# Side-chain requirements for a minibinder against a thioredoxin family protein

A surface that mixes hydrocarbon with charge sets a binder two tasks: to shield the nonpolar groups from water, and to leave the charged ones solvated or paired. The target here, a thioredoxin family protein from Pseudomonadota, posed both, since its site placed methionine, leucine and isoleucine side chains among acidic residues and glycine-containing loops.

Target sequence: MTVKVQVISQQPPGGRCNLYAGYAEALARQFGVEAEIVYSETRNAHGEGFPSLWLNGVALQPEDGLILMPADITAALDGMGISGAQVQGLAEALDAPLERMMEQAGKGGG

Starting 73-residue minibinder: NPEIRRNPRLRRFLLRFARFAFSGPGDREILRQTLAAVRTGEPSPNPSLNRFLARIIPTFHRYDRRHRRRRQQ

The two are predicted to dock like this:
Amino acid sequence: MTVKVQVISQQPPGGRCNLYAGYAEALARQFGVEAEIVYSETRNAHGEGFPSLWLNGVALQPEDGLILMPADITAALDGMGISGAQVQGLAEALDAPLERMMEQAGKGGG
Amino acid sequence: NPEIRRNPRLRRFLLRFARFAFSGPGDREILRQTLAAVRTGEPSPNPSLNRFLARIIPTFHRYDRRHRRRRQQ
Repeated sequence: MTVKVQVISQQPPGGRCNLYAGYAEALARQFGVEAEIVYSETRNAHGEGFPSLWLNGVALQPEDGLILMPADITAALDGMGISGAQVQGLAEALDAPLERMMEQAGKGGG
Repeated sequence: NPEIRRNPRLRRFLLRFARFAFSGPGDREILRQTLAAVRTGEPSPNPSLNRFLARIIPTFHRYDRRHRRRRQQ
């Protein structure tokens, strides 16, 4: 099974761009594929703002409209028929980049 | 959100998280809106922001409990 994973990132990347790159790495490992990170100066290159995460040519939409969470990603995969054994362990893998981002924000508060 | 008003650690975290998460060149307006909502603890006129805050607060508590326990030891 082949899953195409792409992140469209602004340059320089902000914190959400780095988060979505972490999600893309986890997805790439899960499905044995390469993830592509595209840096763009044009906001409308893919019809959305920055950053965006794409699976099989579909831009994932965060439920809140601002930041993708691991649950948004697993729900999108489920909607594509990718579930069960195909996604075993993925929720934990997706939580890792989010947890790193939360830790970085917490450290600044020190 | 009354939890934001009552919890200085949560409020401080959200201020830093917002600055980190919305640090790109196109994020100035959403950053401004988020900081305002967090500082007042009141609902934003932006419904997406209100939904985001509702989602991130439980995530903060899960993360905070894990890390507070480790720091106290």

All structures and binding effects described here were predicted by computation, and none was measured. Each trial applied one or two edits to the incumbent, the best design up to that point, and was judged against it. Edited residues always belong to the binder.

## Helices 2 and 4 and the target's acidic loop

Trial 1 combined Phe13Tyr and Arg55Tyr. Phe13, on helix 2, had rested against target Met102 and Ala105, while Arg55, on helix 4, had formed salt bridges with target Asp64 and Asp72 and touched Met69. Should both edits be made, the prediction ran, recognition of the target would deteriorate, so neither was kept. Tyr13 retained its contacts, reached target Gly106 and hydrogen-bonded to the Met102 backbone. Tyr55 lay against target Met69 and Leu98 without salt bridges, a plausible cost, although the edits were not separated.

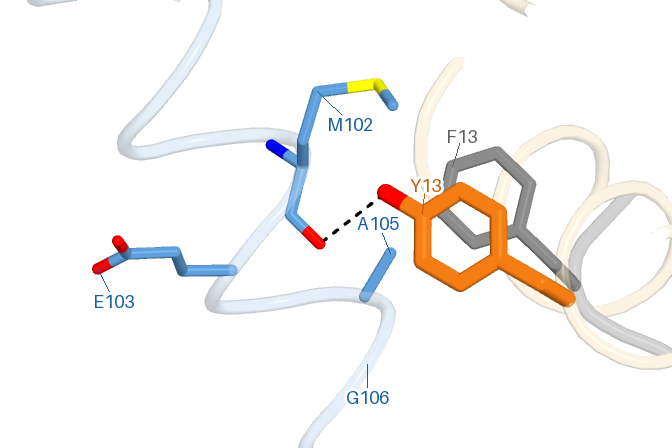
Phe13Tyr, with the old side chain in gray, the new in orange, and target Met102, Glu103, Ala105 and Gly106 in blue. These views use one predicted model apiece and draw its polar contacts as dashes; only those that persist from model to model count as bonds in the text.

Trial 2 paired Arg55Tyr with Phe22Val, in the loop after helix 2, where the ring had touched target Arg16, Leu66 and Ile67. By the model's reckoning, this variant was a weaker binder than the incumbent, and it was set aside. No reliable placement on the target emerged, so contacts could not explain the loss.

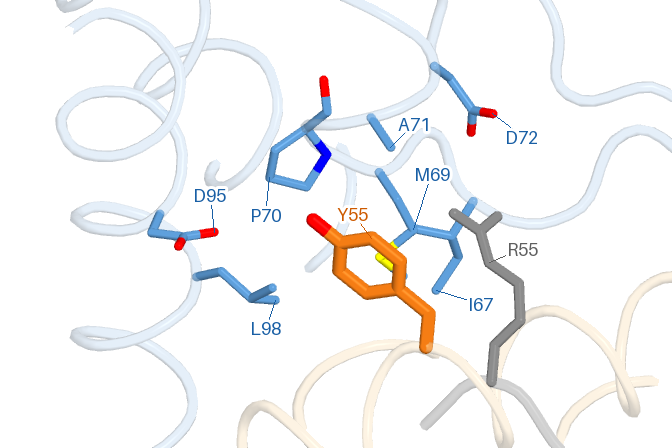
Arg55Tyr near target Ile67, Met69, Asp72 and Leu98.

Trial 3 made Arg55Lys alone, changing the cation that faced target Asp64 and Asp72. Were the binder to take on this edit, the expected result would be essentially no change in binding, and arginine stayed. Lysine gave up both aspartates and paired with target Glu63, suggesting that a positive charge near this acidic cluster mattered more than its exact partner.

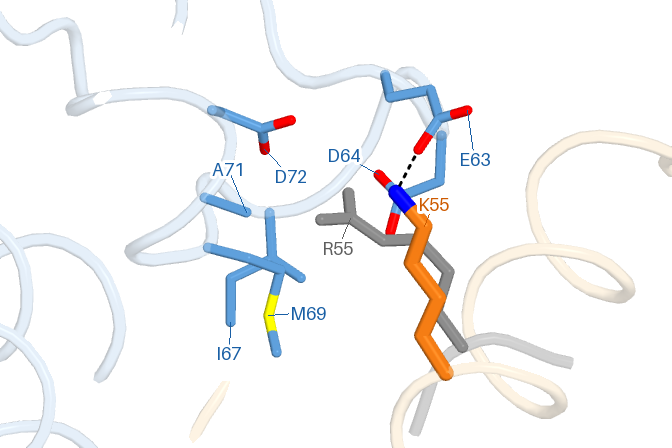
Arg55Lys with target Glu63, Asp64, Met69 and Asp72.

Trial 4 joined Arg55Asn to Ala21Arg, at the end of helix 2, where the alanine backbone had hydrogen-bonded to target Arg16. Provided both edits were present, the binder's hold was predicted to loosen greatly, and both were dropped. The complex could not be modelled with confidence. Lost charge at position 55 and a bulky cation beside target Arg16 were both possible causes.

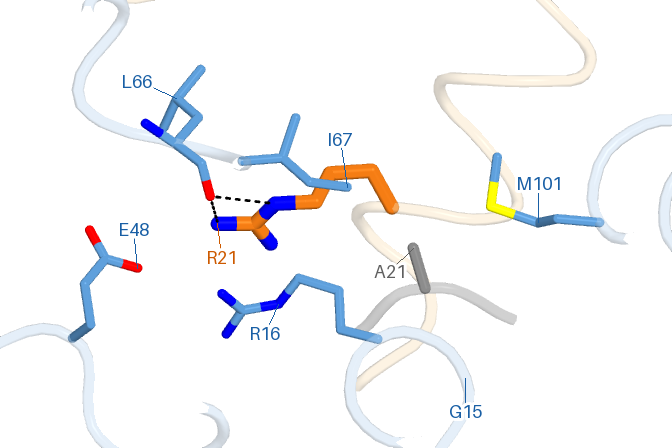
Ala21Arg near target Gly15, Arg16, Ile67 and Met101.

## Along the target's C-terminal helix

Trial 5 introduced Arg16Val and Thr59Ser. The binder's Arg16 had hydrogen-bonded to the backbone of target Gly108, and Thr59 had touched target Leu98 and Met102. Should these edits be made, recognition was expected to continue much as before, so the incumbent stood. Val16 met target Ala105 and Gly108, while Ser59 kept only Met102. The lost hydrogen bond and threonine methyl group apparently contributed little.

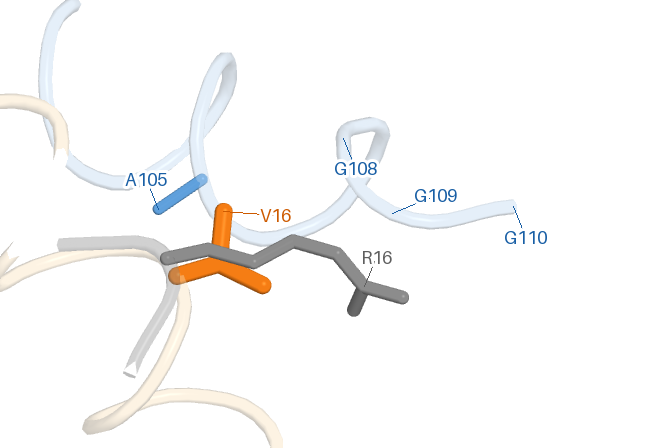
Binder Arg16Val beside target Ala105 and Gly108 to Gly110.

Trial 6 made the single edit Phe20Ile in helix 2, where phenylalanine had touched target Gly15 and Met101 and shared a backbone hydrogen bond with Gly15. The model rated this variant a stronger binder, and it became the incumbent. Ile20 preserved the hydrogen bond and the Met101 contact while reaching target Gln104 and Ala105, so the aliphatic chain probably fitted the target helix better than the ring had. Elsewhere, binder Ala21 met target Met101, and the backbone of binder Gly26 bonded to target Arg43.

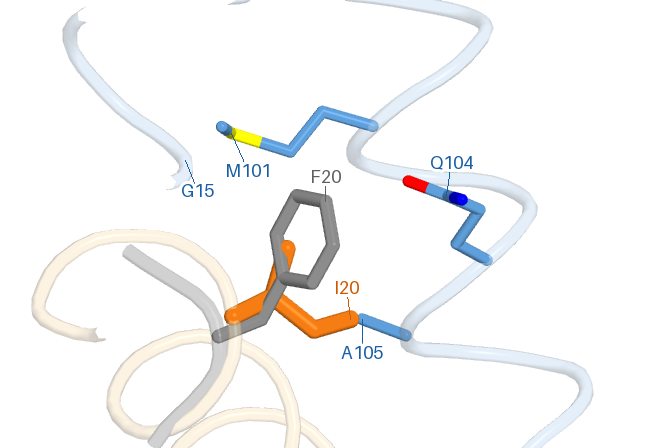
Phe20Ile with target Gly15, Met101, Gln104 and Ala105.

Trial 7 tested Ala21Trp, replacing a residue that touched target Met101 and shared a backbone hydrogen bond with target Arg16. Were the binder to take on tryptophan here, the computed result would be a large loss of binding, so alanine remained. The indole reached target Arg16, Leu19, Ile67, Leu98 and Met101, but the hydrogen bond disappeared and binder Phe17, Ile20 and Phe22 all lost packing. The ring seemed to gain its contacts by displacing its neighbours.

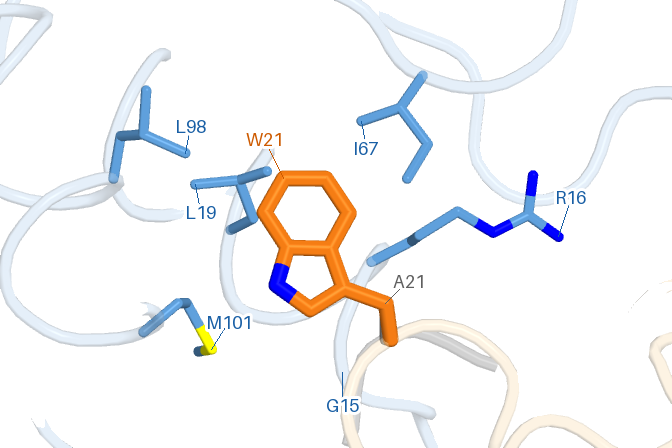
Ala21Trp among target Arg16, Leu19, Ile67, Leu98 and Met101.

Trial 8 made Arg66Met in helix 4, where arginine had paired with target Glu99. With methionine present, the predicted hold stayed about the same, and the edit was not adopted. Met66 still lay against Glu99, and the salt bridge may have been worth little, as is common for ion pairs open to water.

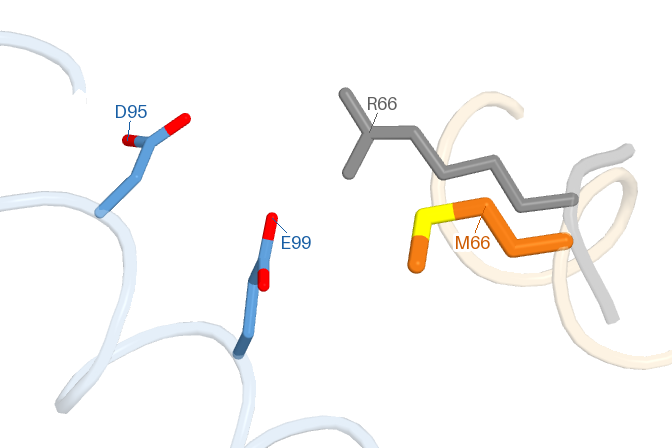
Arg66Met opposite target Asp95 and Glu99.

Trial 9 combined Leu49Val and Phe60Trp, both on helix 4. Leu49 had rested on target Leu66, whereas Phe60 only grazed target Met102. Should both be made, recognition was predicted to improve, and the pair was carried forward. Val49 drew almost clear of Leu66, while Trp60 settled against Met102. Aromatic rings associate well with methionine, which could explain the gain, but neither edit was tested alone.

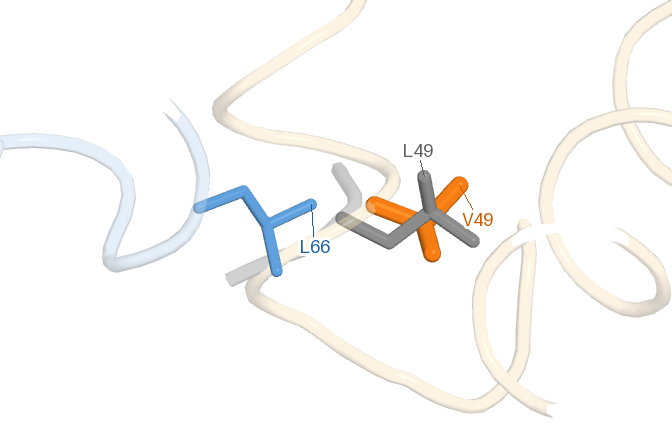
Leu49Val beside target Leu66.

Trial 10 brought together Ile20Tyr and Ala21Glu. The old residues had shared backbone hydrogen bonds with target Gly15 and Arg16, respectively, and Ile20 had lain along the target helix. By the model's reckoning, the variant bound more weakly than the incumbent, which was retained. Tyr20 hydrogen-bonded to target Asn18 but lost Gln104, Ala105 and the bond to Gly15. Glu21 hydrogen-bonded to target Arg16 without forming a salt bridge, and touched Ile67. Either the lost helix packing or a partly buried carboxylate could have been responsible.

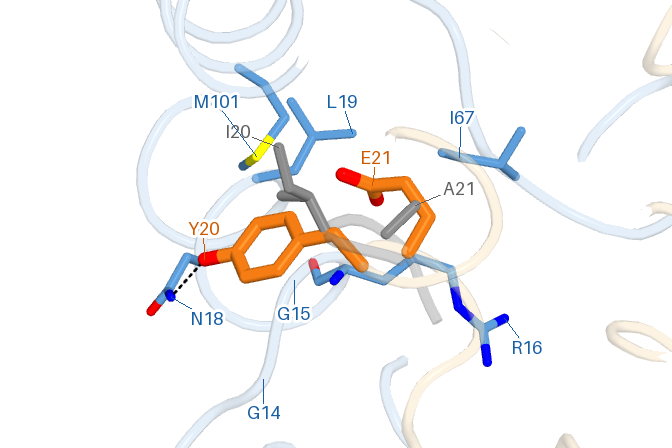
Ile20Tyr and Ala21Glu with target Gly15, Arg16, Asn18, Ile67 and Met101.

## The loop after helix 2 and the middle of helix 4

Trial 11 introduced Pro25Lys and Thr59Arg. Pro25, in the loop, had touched target Gln10 and Pro12, and Thr59 at this stage touched only target Met102. Were the binder to take on both, the modelled result would be an improvement in binding, and this variant became the incumbent. The Lys25 backbone hydrogen-bonded to Gln10. Arg59 lay across target Leu98 and Met102 and formed salt bridges with Asp95 and Glu99, its long stem and charged tip apparently suiting a nonpolar patch bordered by acids.

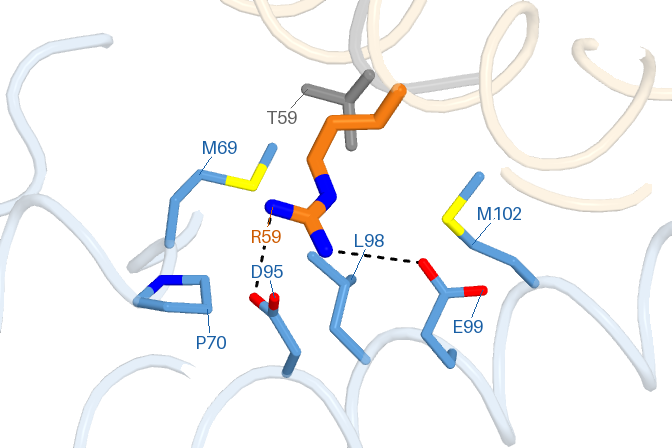
Thr59Arg with target Asp95, Leu98, Glu99 and Met102.

Trial 12 combined Ile30Val, at a helix 3 contact with target Leu66, and Arg59Phe, at the residue bridging target Asp95 and Glu99. Provided both were present, the hold was expected to loosen, and neither was kept. Val30 still touched Leu66, and Phe59 still covered target Leu98 and Met102. The missing salt bridges seemed the likelier cause, although binder Arg62 took up both acids and an effect of the smaller valine could not be excluded.

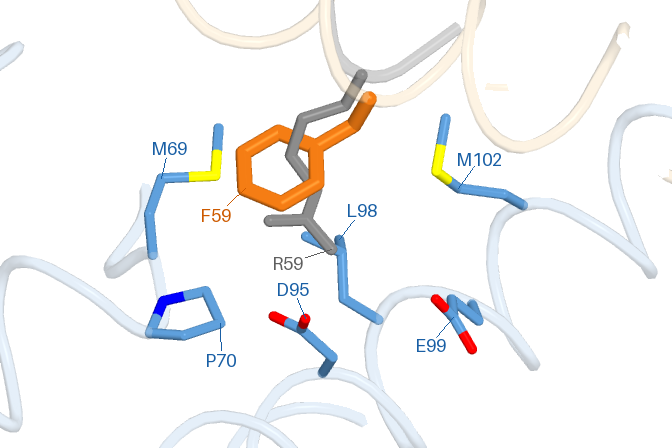
Arg59Phe facing target Asp95, Leu98, Glu99 and Met102.

Trial 13 made Ile20Lys and His67Ser. Ile20 had touched target Met101, Gln104 and Ala105, while His67, on helix 4, had no persistent partner. Should these edits be made, computed recognition would continue nearly unaltered, so the incumbent stayed. Ser67 likewise found no partner. Lys20 lost Met101 but kept Gln104 and Ala105 and bonded through its backbone to target Gly15, suggesting that its methylene chain could stand in for isoleucine.

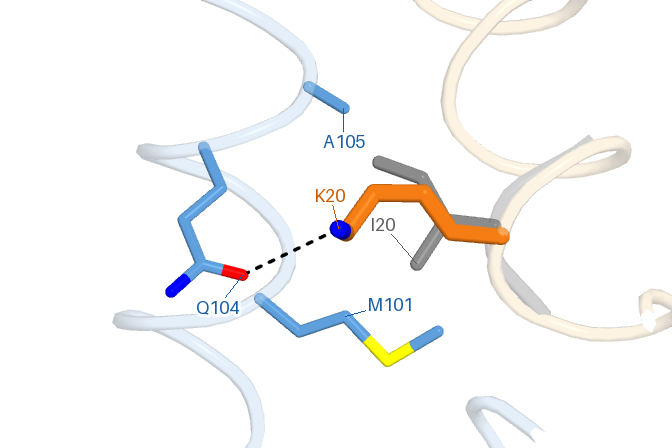
Ile20Lys against target Met101, Gln104 and Ala105.

Trial 14 paired Lys25Pro, at the residue bonded to target Gln10, with Ala36Glu, at a helix 3 position lacking steady target contact. The model judged the variant about as good a binder as the incumbent, and it was not adopted. Pro25 touched Gln10, the backbone of binder Gly26 supplied a replacement hydrogen bond, and Glu36 remained unengaged. This tolerance of proline pointed to Thr59Arg as the main contributor in trial 11.

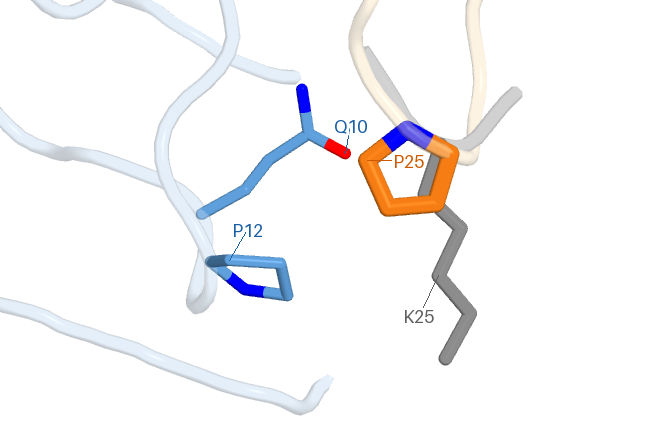
Lys25Pro beside target Gln10 and Pro12.

## Around target Leu66 and Met69

Trial 15 combined Phe13Lys and Phe22Leu. The first ring had touched target Met102 and Ala105, and the second target Arg16 and Leu66. Were the binder to take on both, no appreciable change in binding was predicted, and the phenylalanines stayed. Leu22 kept the same partners, while Lys13 only brushed Ala105. Binder Trp60 gained contact with Met102 and Ala105, perhaps compensating.

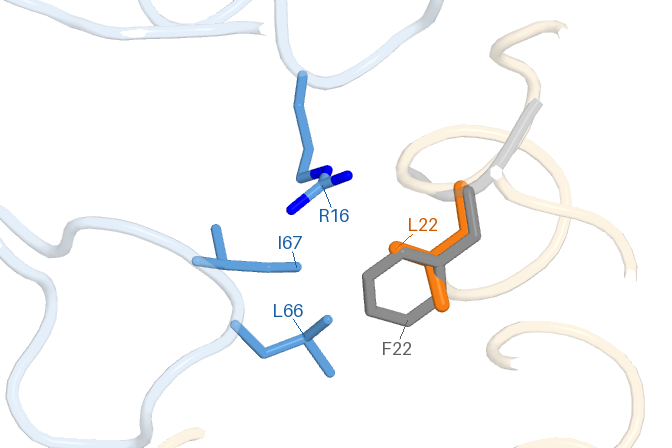
Phe22Leu with target Arg16, Leu66 and Ile67.

Trial 16 made Ile56Met, at a helix 4 contact with target Met69, and Arg71Ser, in the unengaged tail. Provided both were present, the modelled hold remained about level, and neither was carried forward. Met56 spanned target Met69 and Met102, while Ser71 made no lasting contact. Either nonpolar side chain seemed adequate at position 56.

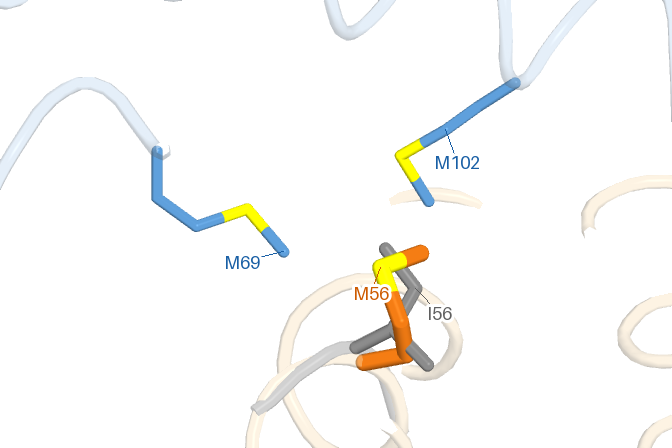
Ile56Met with target Met69 and Met102.

Trial 17 tested Ser48Asn in helix 4, where serine had hydrogen-bonded to the backbone of target Asp64 and touched Leu66. Should this edit be made, recognition was expected to continue largely unaltered, and serine was retained. Asn48 touched both residues without that hydrogen bond, which was therefore probably dispensable.

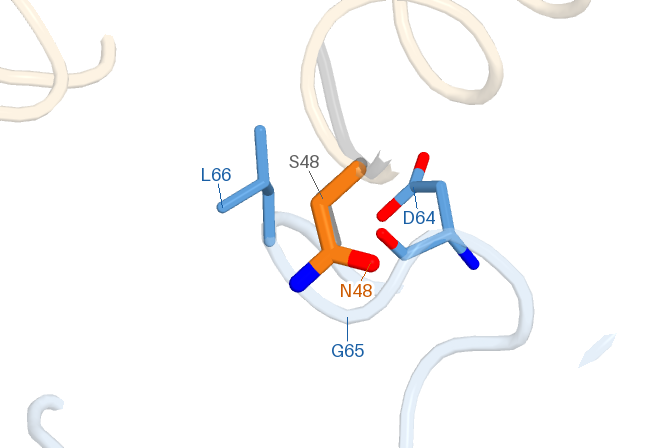
Ser48Asn beside target Asp64, Gly65 and Leu66.

## The interface as a whole

The highest-ranked design was that of trial 11, carrying Phe20Ile, Pro25Lys, Leu49Val, Thr59Arg and Phe60Trp. It was predicted to bind far better than the starting design, and its interface was modelled with confidence.

Final sequence: NPEIRRNPRLRRFLLRFARIAFSGKGDREILRQTLAAVRTGEPSPNPSVNRFLARIIPRWHRYDRRHRRRRQQ

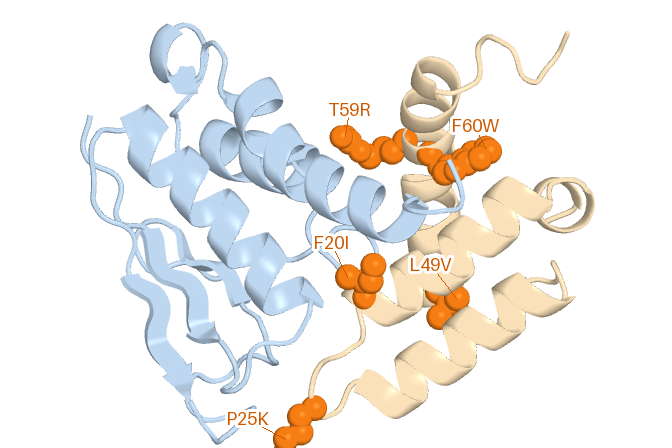
The final complex, with the target in pale blue, the binder in pale orange and side chains that differ from the start as orange spheres.

The predictions favored a nonpolar core flanked by complementary charges. Binder Phe17, Phe22, Ile30, Phe52 and Ile56 together covered target Leu66, Ile67, Met69 and the face bearing Met101 and Met102, while binder Asp27 paired with target Arg16. Phe17, Asp27 and Phe52 were never varied, so their importance rested on contacts alone.

Among the varied binder positions, the predictions favored a non-aromatic chain at 20 that reached target Gln104 and Ala105, a small residue at 21, a cation at 55 for the acids around target Asp64, and arginine at 59 for target Asp95 and Glu99. Tryptophan at 60 was favored in company with valine at 49, and positions 16, 25, 48 and 66 tolerated the alternatives tried. The clearest thing to avoid was bulk at position 21, followed, on the evidence of paired edits, by loss of positive charge at 55 or 59.